Q: The target is the LpdD-like chaperone-like domain-containing protein from Lactobacillus equicursoris, or possibly one domain of it.

Target sequence: MGREIVKQFKVSMAGYTITAVVHRLNRDLVVLLYGGDLPHVGSVLCYDKASEEKTEVNYYSHDGRYHKDIIIARVFFEKIKHTLPGNLNLTAGVHIDGISQEQIKAAPVMTEKLAEQVTDWLKKEAGNFKDPQYTSHFK

Starting nanobody, numbered sequentially: EVQLVESGGGVVQPGGSLRLSCVASRIIYGLLIVAWYRQTPGNQRDWLATISLLGTTRYADSVKGRFTVSRDNAKNTVYLQMNSLRPEDTALYYCRDEVLEYWGQGTLVTVSS

Modelled complex:
């Protein structure tokens, strides 16, 4: 039924893990992407399904090491956007002290793999969405 | 600063084939999620095809079955194979990384008898 559902997905590569926590609010999704040794709120990506408009916000980095959490958010969004049943709020924050080039390059790959798992889950749940019921119609 | 470069355009007869290339340089990630677009004078750029980092593809109906997008991650290169070309395919062809939001400068394809 159209109840709130929370599900967690994880992918590990290059010695660290990125986690996606997905809240389903009927057709809408709230997603938290985080990983590494100091998860945080680095970037927010919001998508309005009806208008197809995307809005992005980037937070100031204190040490400059996470220069593009928005890249993680964008990879997730681009992979899932054509299967989104409603609106999306997406927060991303991945941090690794002394991150290597291998670890930097792994983040988009892990994120696309996470988005694939979420996509598969959404397709499996497609028949469970509840549409609004308006009292102006008779049973 | 241009970080994506298209190549492989040219003049070809109807029914012919061309392969376009999109190469990334000086980008730590290489190419991430890449789409091909085309543009005729006075019109907006039309989306043709997209390939994800892991190789999942999508195509516009107008080119499905004739165009194939592929990638070689070791070379930071994405390809657009265009078969059964028609005069209507004459356009300036662009690649774009949809995540990094970089455009190439375009490569011209002319299909004429």

A: All structures and outcomes here are computed predictions, with nothing measured experimentally.

Q: In the first trial, does Leu54Gly in the binder's CDR2 give the target a stronger partner?

A: Yes, a stronger one is predicted. Glycine keeps the backbone hydrogen bond to target Glu112 but gives up leucine's packing against Glu112 and Lys113, and binder Ser52 loses its own bond to Glu112. These losses don't explain the gain, though glycine may let the loop settle more comfortably. This becomes the working design.

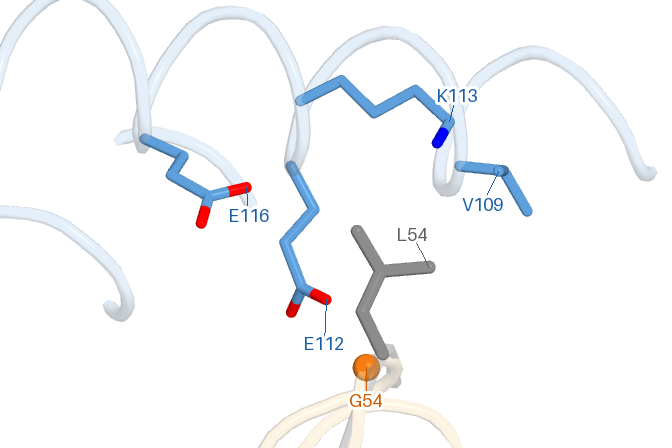
Leu54Gly near target Glu112 and Lys113, with the old side chain gray, the new one orange and target residues blue. Only one of the repeated predictions is pictured each time, with dashes for its possible hydrogen bonds; the text counts only contacts that most of the models share.

Q: Were the binder to carry Leu53Ile next door, how would it fare?

A: Likely better than the working design, so the mutation is kept. Like leucine, isoleucine rests against target Pro108 and Glu112 and makes a backbone hydrogen bond to Glu112, but it also reaches Val75. Branching closer to the backbone seems to suit this greasy patch between helices.

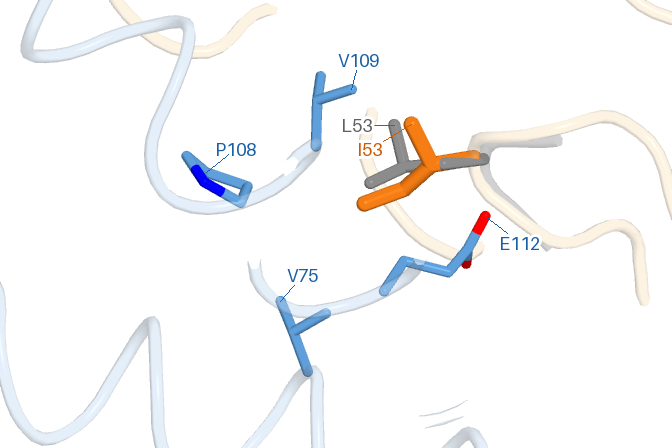
Leu53Ile with target Val75, Pro108 and Glu112.

Q: Any binding benefit from combining Leu32Val, Ile53Thr and Val99Pro?

A: None, they are a large predicted liability, and no reliable bound arrangement emerges. In the working design, CDR1's Leu32 touches target Pro108, Ile53 covers Val75 and Pro108, and CDR3's Val99 meets Ile71, Arg74 and Val75, with a backbone hydrogen bond to Arg74. Shortening one side chain, making another polar and removing a backbone NH could each hurt, but this trial cannot separate them.

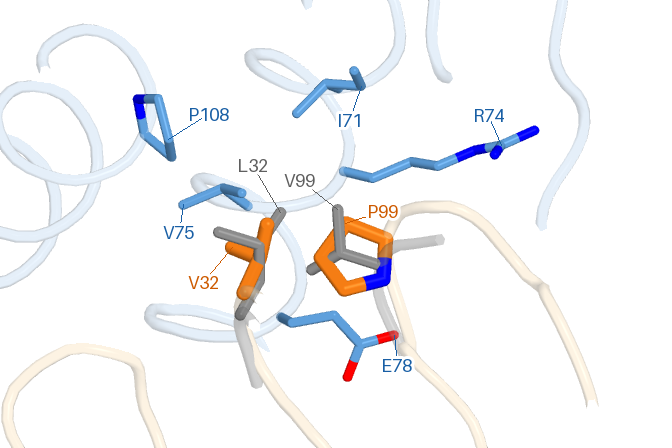
Val99Pro and Leu32Val with target Ile71, Arg74, Val75 and Pro108.

Q: Does Ile53Arg make a stronger partner?

A: No, a much weaker one is predicted. The backbone bond to target Glu112 survives, but the packing against Val75, Pro108 and Glu112 disappears. Arginine forms no salt bridge with that glutamate, so it apparently surrenders a hydrophobic fit for nothing.

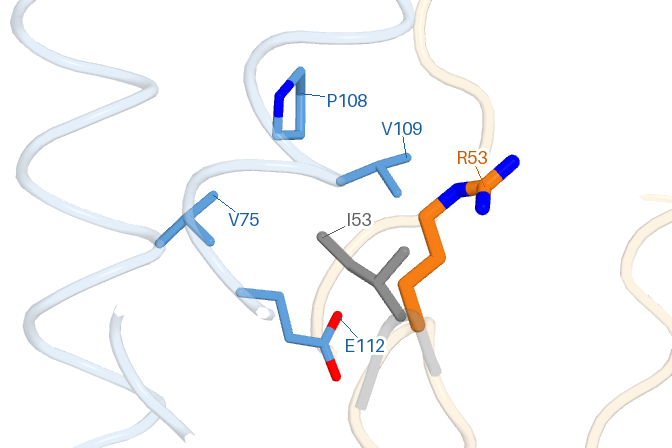
Ile53Arg with target Val75, Pro108 and Glu112.

Q: How would the binder fare with Glu101Arg in CDR3?

A: Likely on par with the working design, so Glu101 stays. Glutamate forms salt bridges with target Lys54 and Arg74 while sitting near the like-charged Glu56. Arginine reverses this, pairing with Glu56 and facing the positive charges, and it still leans on Arg74. On such a mixed patch, either charge probably earns both attraction and repulsion.

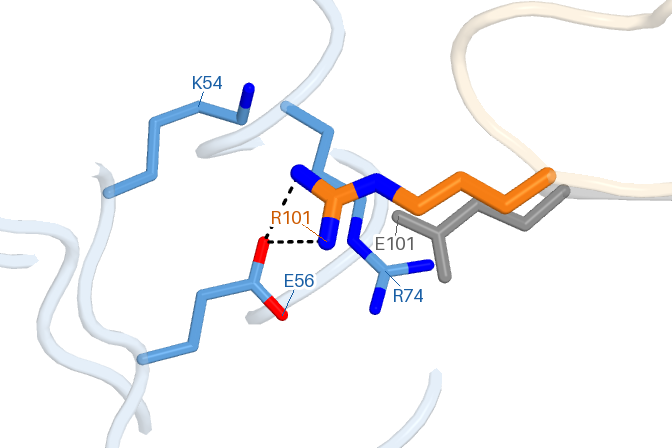
Glu101Arg with target Lys54, Glu56 and Arg74.

Q: Any benefit from Thr56Ser in CDR2?

A: No predicted benefit and no harm, so it is not adopted. Threonine only grazes target Lys79 in the working design, whereas serine hydrogen-bonds to it. That bond may be worth little because water competes for the same partners.

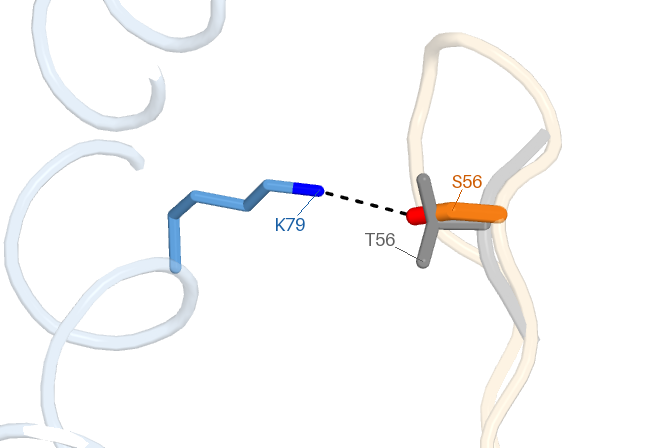
Thr56Ser beside target Lys79.

Q: Does the target get a stronger partner with Tyr29Phe in CDR1?

A: No, it is predicted to be weaker. Phenylalanine keeps tyrosine's contacts with target Ile71, Ile104 and Pro108 and even adds Tyr66. The missing hydroxyl had no evident bond to the target, so the contacts leave this decline unexplained.

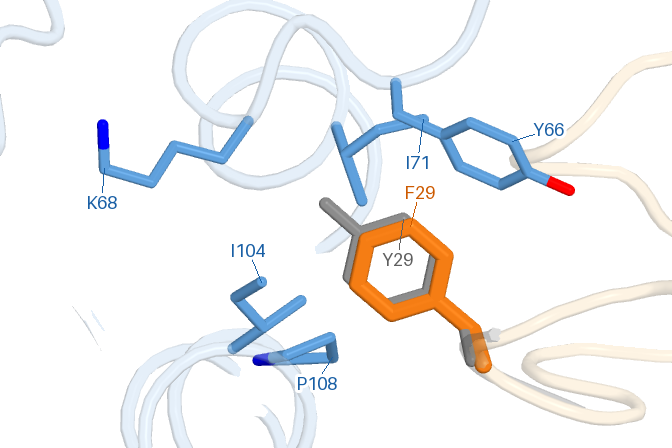
Tyr29Phe among target Tyr66, Ile71, Ile104 and Pro108.

Q: Were CDR2 to carry Ser52Arg, what would happen?

A: Binding would likely be far worse. Serine just brushes target Lys79 and Glu112. Arginine hydrogen-bonds to the backbone of Glu78 but presses against the similarly charged Lys79. Meanwhile, binder Ile53 and Gly54 lose their backbone bonds to Glu112, and binder Arg58 stops packing on target His82. The long side chain seems to lever the loop out of place.

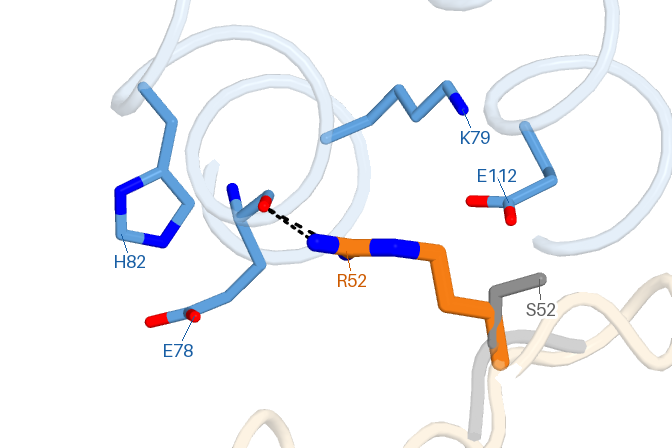
Ser52Arg with target Glu78, Lys79, His82 and Glu112.

Q: Any benefit from Ile53Lys, Gly54Lys and Glu101Asp together?

A: None, the set is a large predicted liability. The binder's new Lys54 packs along target Glu112, Lys113 and Glu116, forming a salt bridge with Glu116, and binder Ile28 picks up target Lys105. However, Lys53 retains only its backbone bond to Glu112, and the shorter Asp101 loses glutamate's salt bridges and holds no lasting contact. The lost packing at 53 echoes Ile53Arg, though no mutation is isolated here.

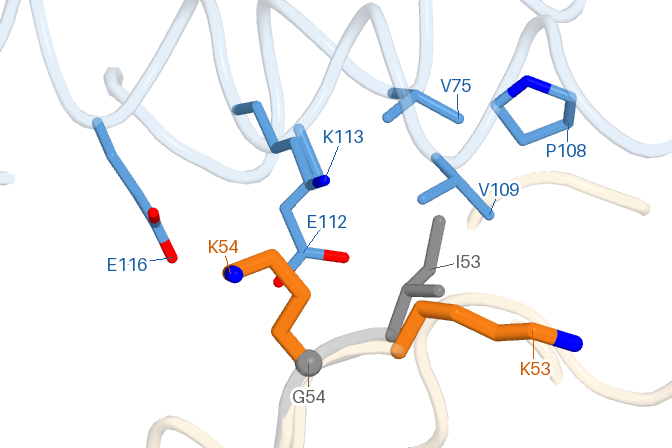
Ile53Lys and Gly54Lys with target Val75, Pro108, Glu112, Lys113 and Glu116.

Q: Does Gly54His give a stronger partner?

A: No, a far weaker one is predicted, and the binder shifts on the target. Glycine's backbone bond to target Glu112 is gone, and histidine ends up only skimming target Asn58 and His67. Its ring may fit the original site poorly, but size alone is a doubtful explanation, since leucine and lysine both preserve that bond.

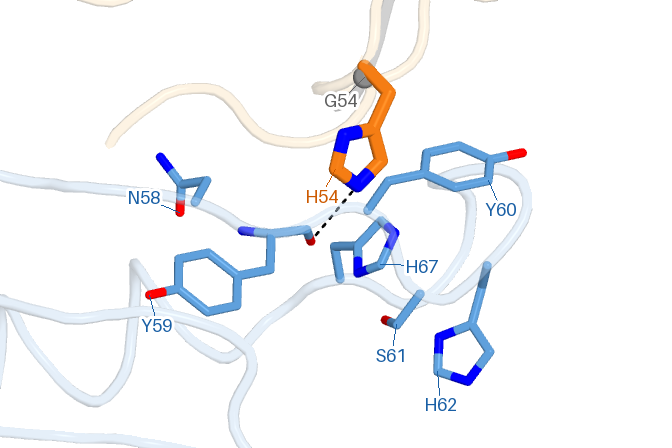
Gly54His near target Asn58 and His67, with the old binder laid onto the new pose.

Q: How would Ile53Thr fare on its own?

A: Likely far worse than the working design. Threonine keeps the backbone bond to target Glu112 and adds a side-chain bond to it, but loses the packing against Val75, Pro108 and Glu112. It branches as isoleucine does, so hydrophobic bulk appears to matter more than branching or added hydrogen bonding. This mutation could by itself account for the poor result of the earlier combination containing it.

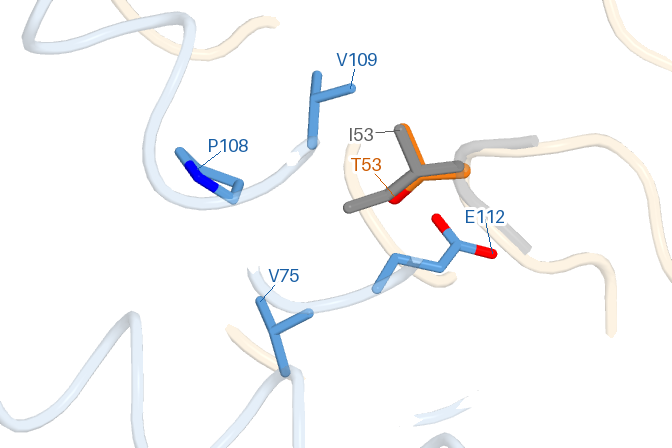
Ile53Thr with target Val75, Pro108 and Glu112.

Q: Any benefit from Arg58Leu in CDR2?

A: None, it is a severe predicted liability, leaving no dependable bound pose. Arginine both lies against target His82 and hydrogen-bonds to it. Leucine is shorter and has no polar tip, so it probably cannot replace what looks like an important anchor.

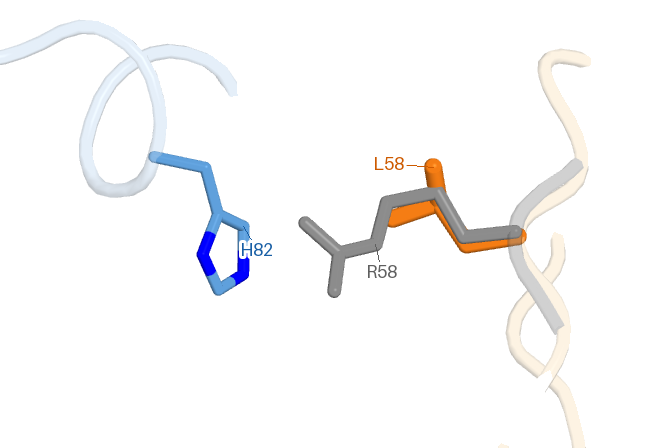
Arg58Leu near target His82, with the variant laid onto the earlier design's pose.

Q: Do Ile33Phe, Gly54Leu and Glu101Arg together make a stronger partner?

A: Yes, a stronger one is predicted, and all three enter the working design. In CDR1, Ile33 has only glancing contact with target Val75, Glu78 and Glu112, while phenylalanine packs against Glu78, Lys79 and Glu112. Leu54 keeps the backbone bond and restores packing on Glu112 and Lys113, although binder Ile53 stops packing on Glu112. Arg101 again swaps salt bridges with target Lys54 and Arg74 for pairing with Glu56.

Q: Can any one of them take the credit?

A: Not with certainty. Glu101Arg alone is predicted to be neutral, and glycine beats leucine at 54 in the first trial. That points toward Phe33, whose ring may fill space against the carbon stems of charged side chains, but the mutations could also depend on one another.

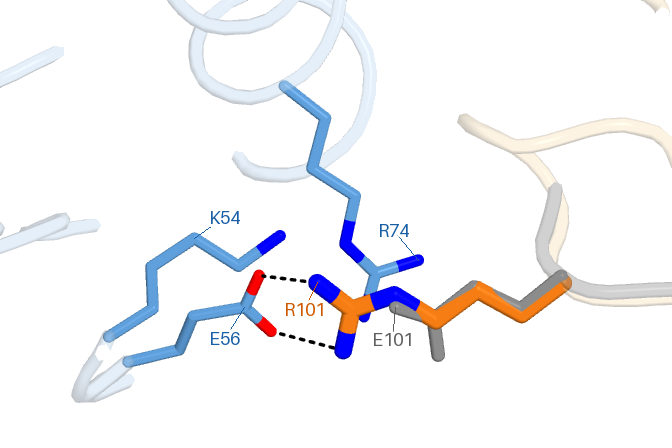
Glu101Arg, one of this trial's mutations, with target Lys54, Glu56 and Arg74.

Q: Were the binder now to carry Leu54Pro, how would it do?

A: Likely much worse. Proline still touches target Glu112, but it has no backbone NH to donate, and leucine's hydrogen bond to Glu112 vanishes along with the Lys113 contact. Binder Ile53 regains packing on Glu112, while binder Thr56 loses the bond it makes to target Lys79 in the current working design. Since glycine manages without a side chain, the lost backbone bond or a stiffened loop is the likelier cause.

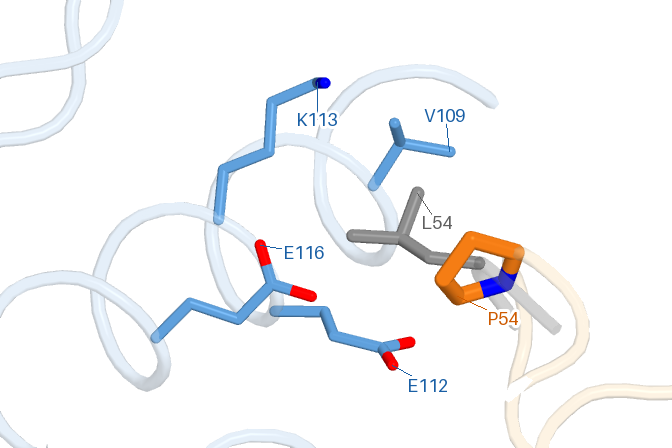
Leu54Pro with target Glu112 and Lys113.

Q: Any benefit from Ile28Arg, Phe33Tyr and Val99Thr?

A: None, together they carry a large predicted cost. Ile28 in CDR1 spans target Gln101, Ile104 and Lys105, whereas arginine keeps only Ile104. Tyr33 holds Glu78 but lets go of Lys79 and Glu112. Thr99 preserves valine's contacts with Ile71 and Arg74, backbone bond included, yet loses Val75. Each mutation adds polarity and sheds packing, which plausibly explains the drop without showing which matters most.

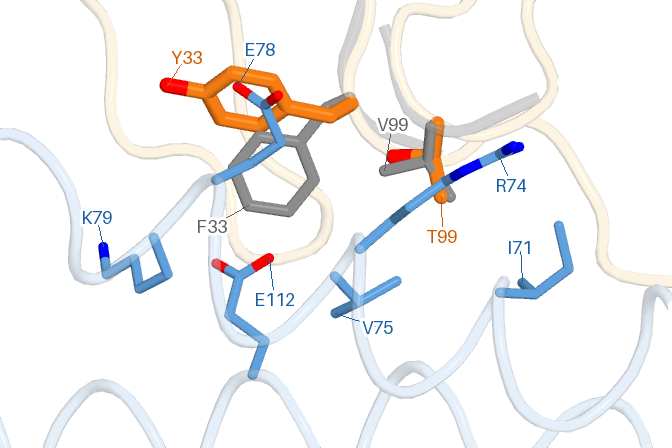
Val99Thr and Phe33Tyr with target Ile71, Arg74, Val75, Glu78, Lys79 and Glu112.

Q: Do Leu32Asn, Phe33Asn and Leu54Tyr give a stronger partner?

A: No, a far weaker one is predicted, with no trustworthy placement on the target. The asparagines remove the hydrophobic side chains that cover target Pro108 and the Glu78, Lys79 and Glu112 patch, while tyrosine puts a large ring where Leu54 meets Glu112 and Lys113. Lost packing, crowding or both could be responsible.

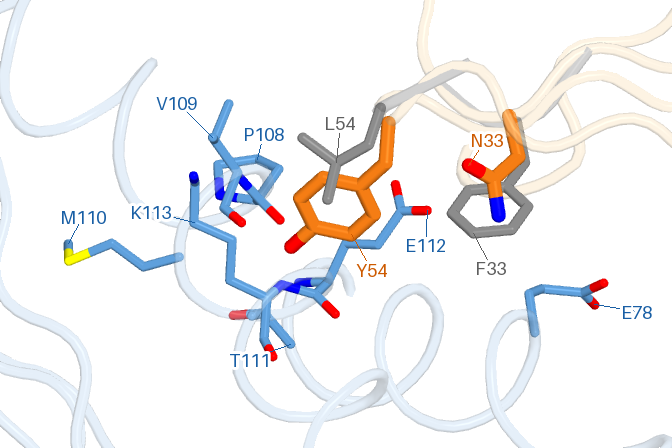
Leu54Tyr and Phe33Asn near target Glu78, Glu112 and Lys113, with the variant laid onto the earlier design's pose.

Q: How would the binder fare with Arg101Ile?

A: Likely on par with the working design, which keeps Arg101. Isoleucine hardly reaches target Arg74, giving up the salt bridge with Glu56 but also escaping repulsion from Lys54 and Arg74. Elsewhere, binder Phe33 gains contact with target Val75, and binder Glu98 comes near the like-charged Glu78. With negative, positive and nonpolar residues performing similarly, position 101 seems to contribute little overall.

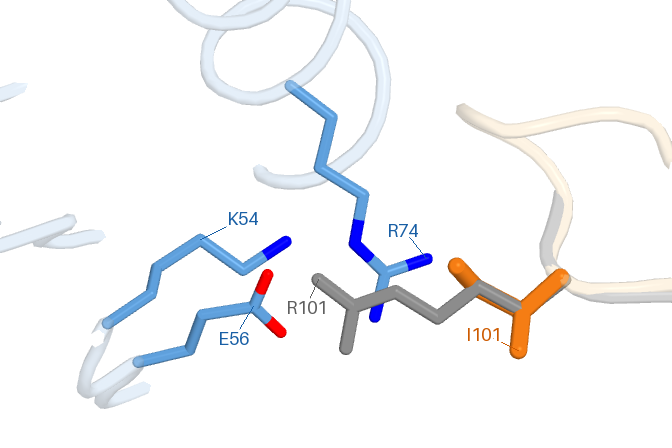
Arg101Ile with target Lys54, Glu56 and Arg74.

Q: Which design comes out best overall?

A: The working design, which differs from the start by Ile33Phe, Leu53Ile and Glu101Arg, with leucine back at 54. It is predicted to bind far better than the starting nanobody, and its interface is modelled with confidence.

Final sequence: EVQLVESGGGVVQPGGSLRLSCVASRIIYGLLFVAWYRQTPGNQRDWLATISILGTTRYADSVKGRFTVSRDNAKNTVYLQMNSLRPEDTALYYCRDEVLRYWGQGTLVTVSS

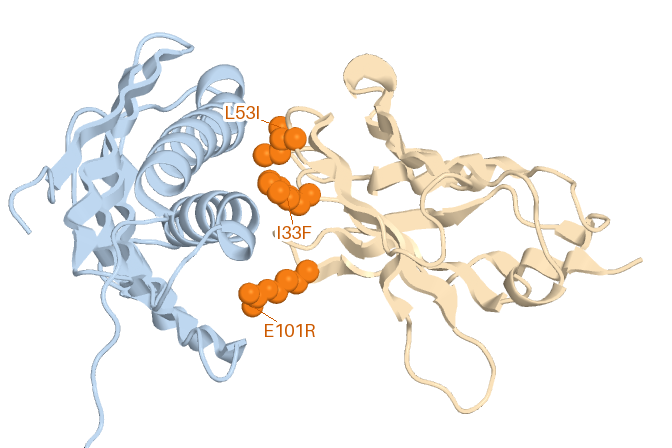
The final complex, with the target pale blue, the binder pale orange and side chains that differ from the start as orange spheres.

Q: What does this target want from a binder?

A: The predictions favor hydrophobic coverage of its helices, held by a few well-placed hydrogen bonds. The clearest preference is isoleucine at binder position 53, against target Val75 and Pro108. Binder positions 53 and 54 need their backbones presented to target Glu112, with glycine or leucine workable at 54. The binder also does best with a small residue at 52, arginine at 58 against target His82, and tyrosine at 29 over target Ile71, Ile104 and Pro108.

Binder Ile28, Leu32, Phe33 and Val99 extend the nonpolar surface, though the evidence for them comes only from combined mutations, and Leu100 on target Ile71 is untested. Binder position 56 accepts serine or threonine, and 101 tolerates glutamate, arginine or isoleucine.

The predictions disfavor polar or charged side chains at binder position 53, arginine at 52, proline or histidine at 54, leucine at 58 and phenylalanine at 29. Above all, they argue against trading hydrophobic packing or the backbone bonds to target Glu112 for a new polar contact.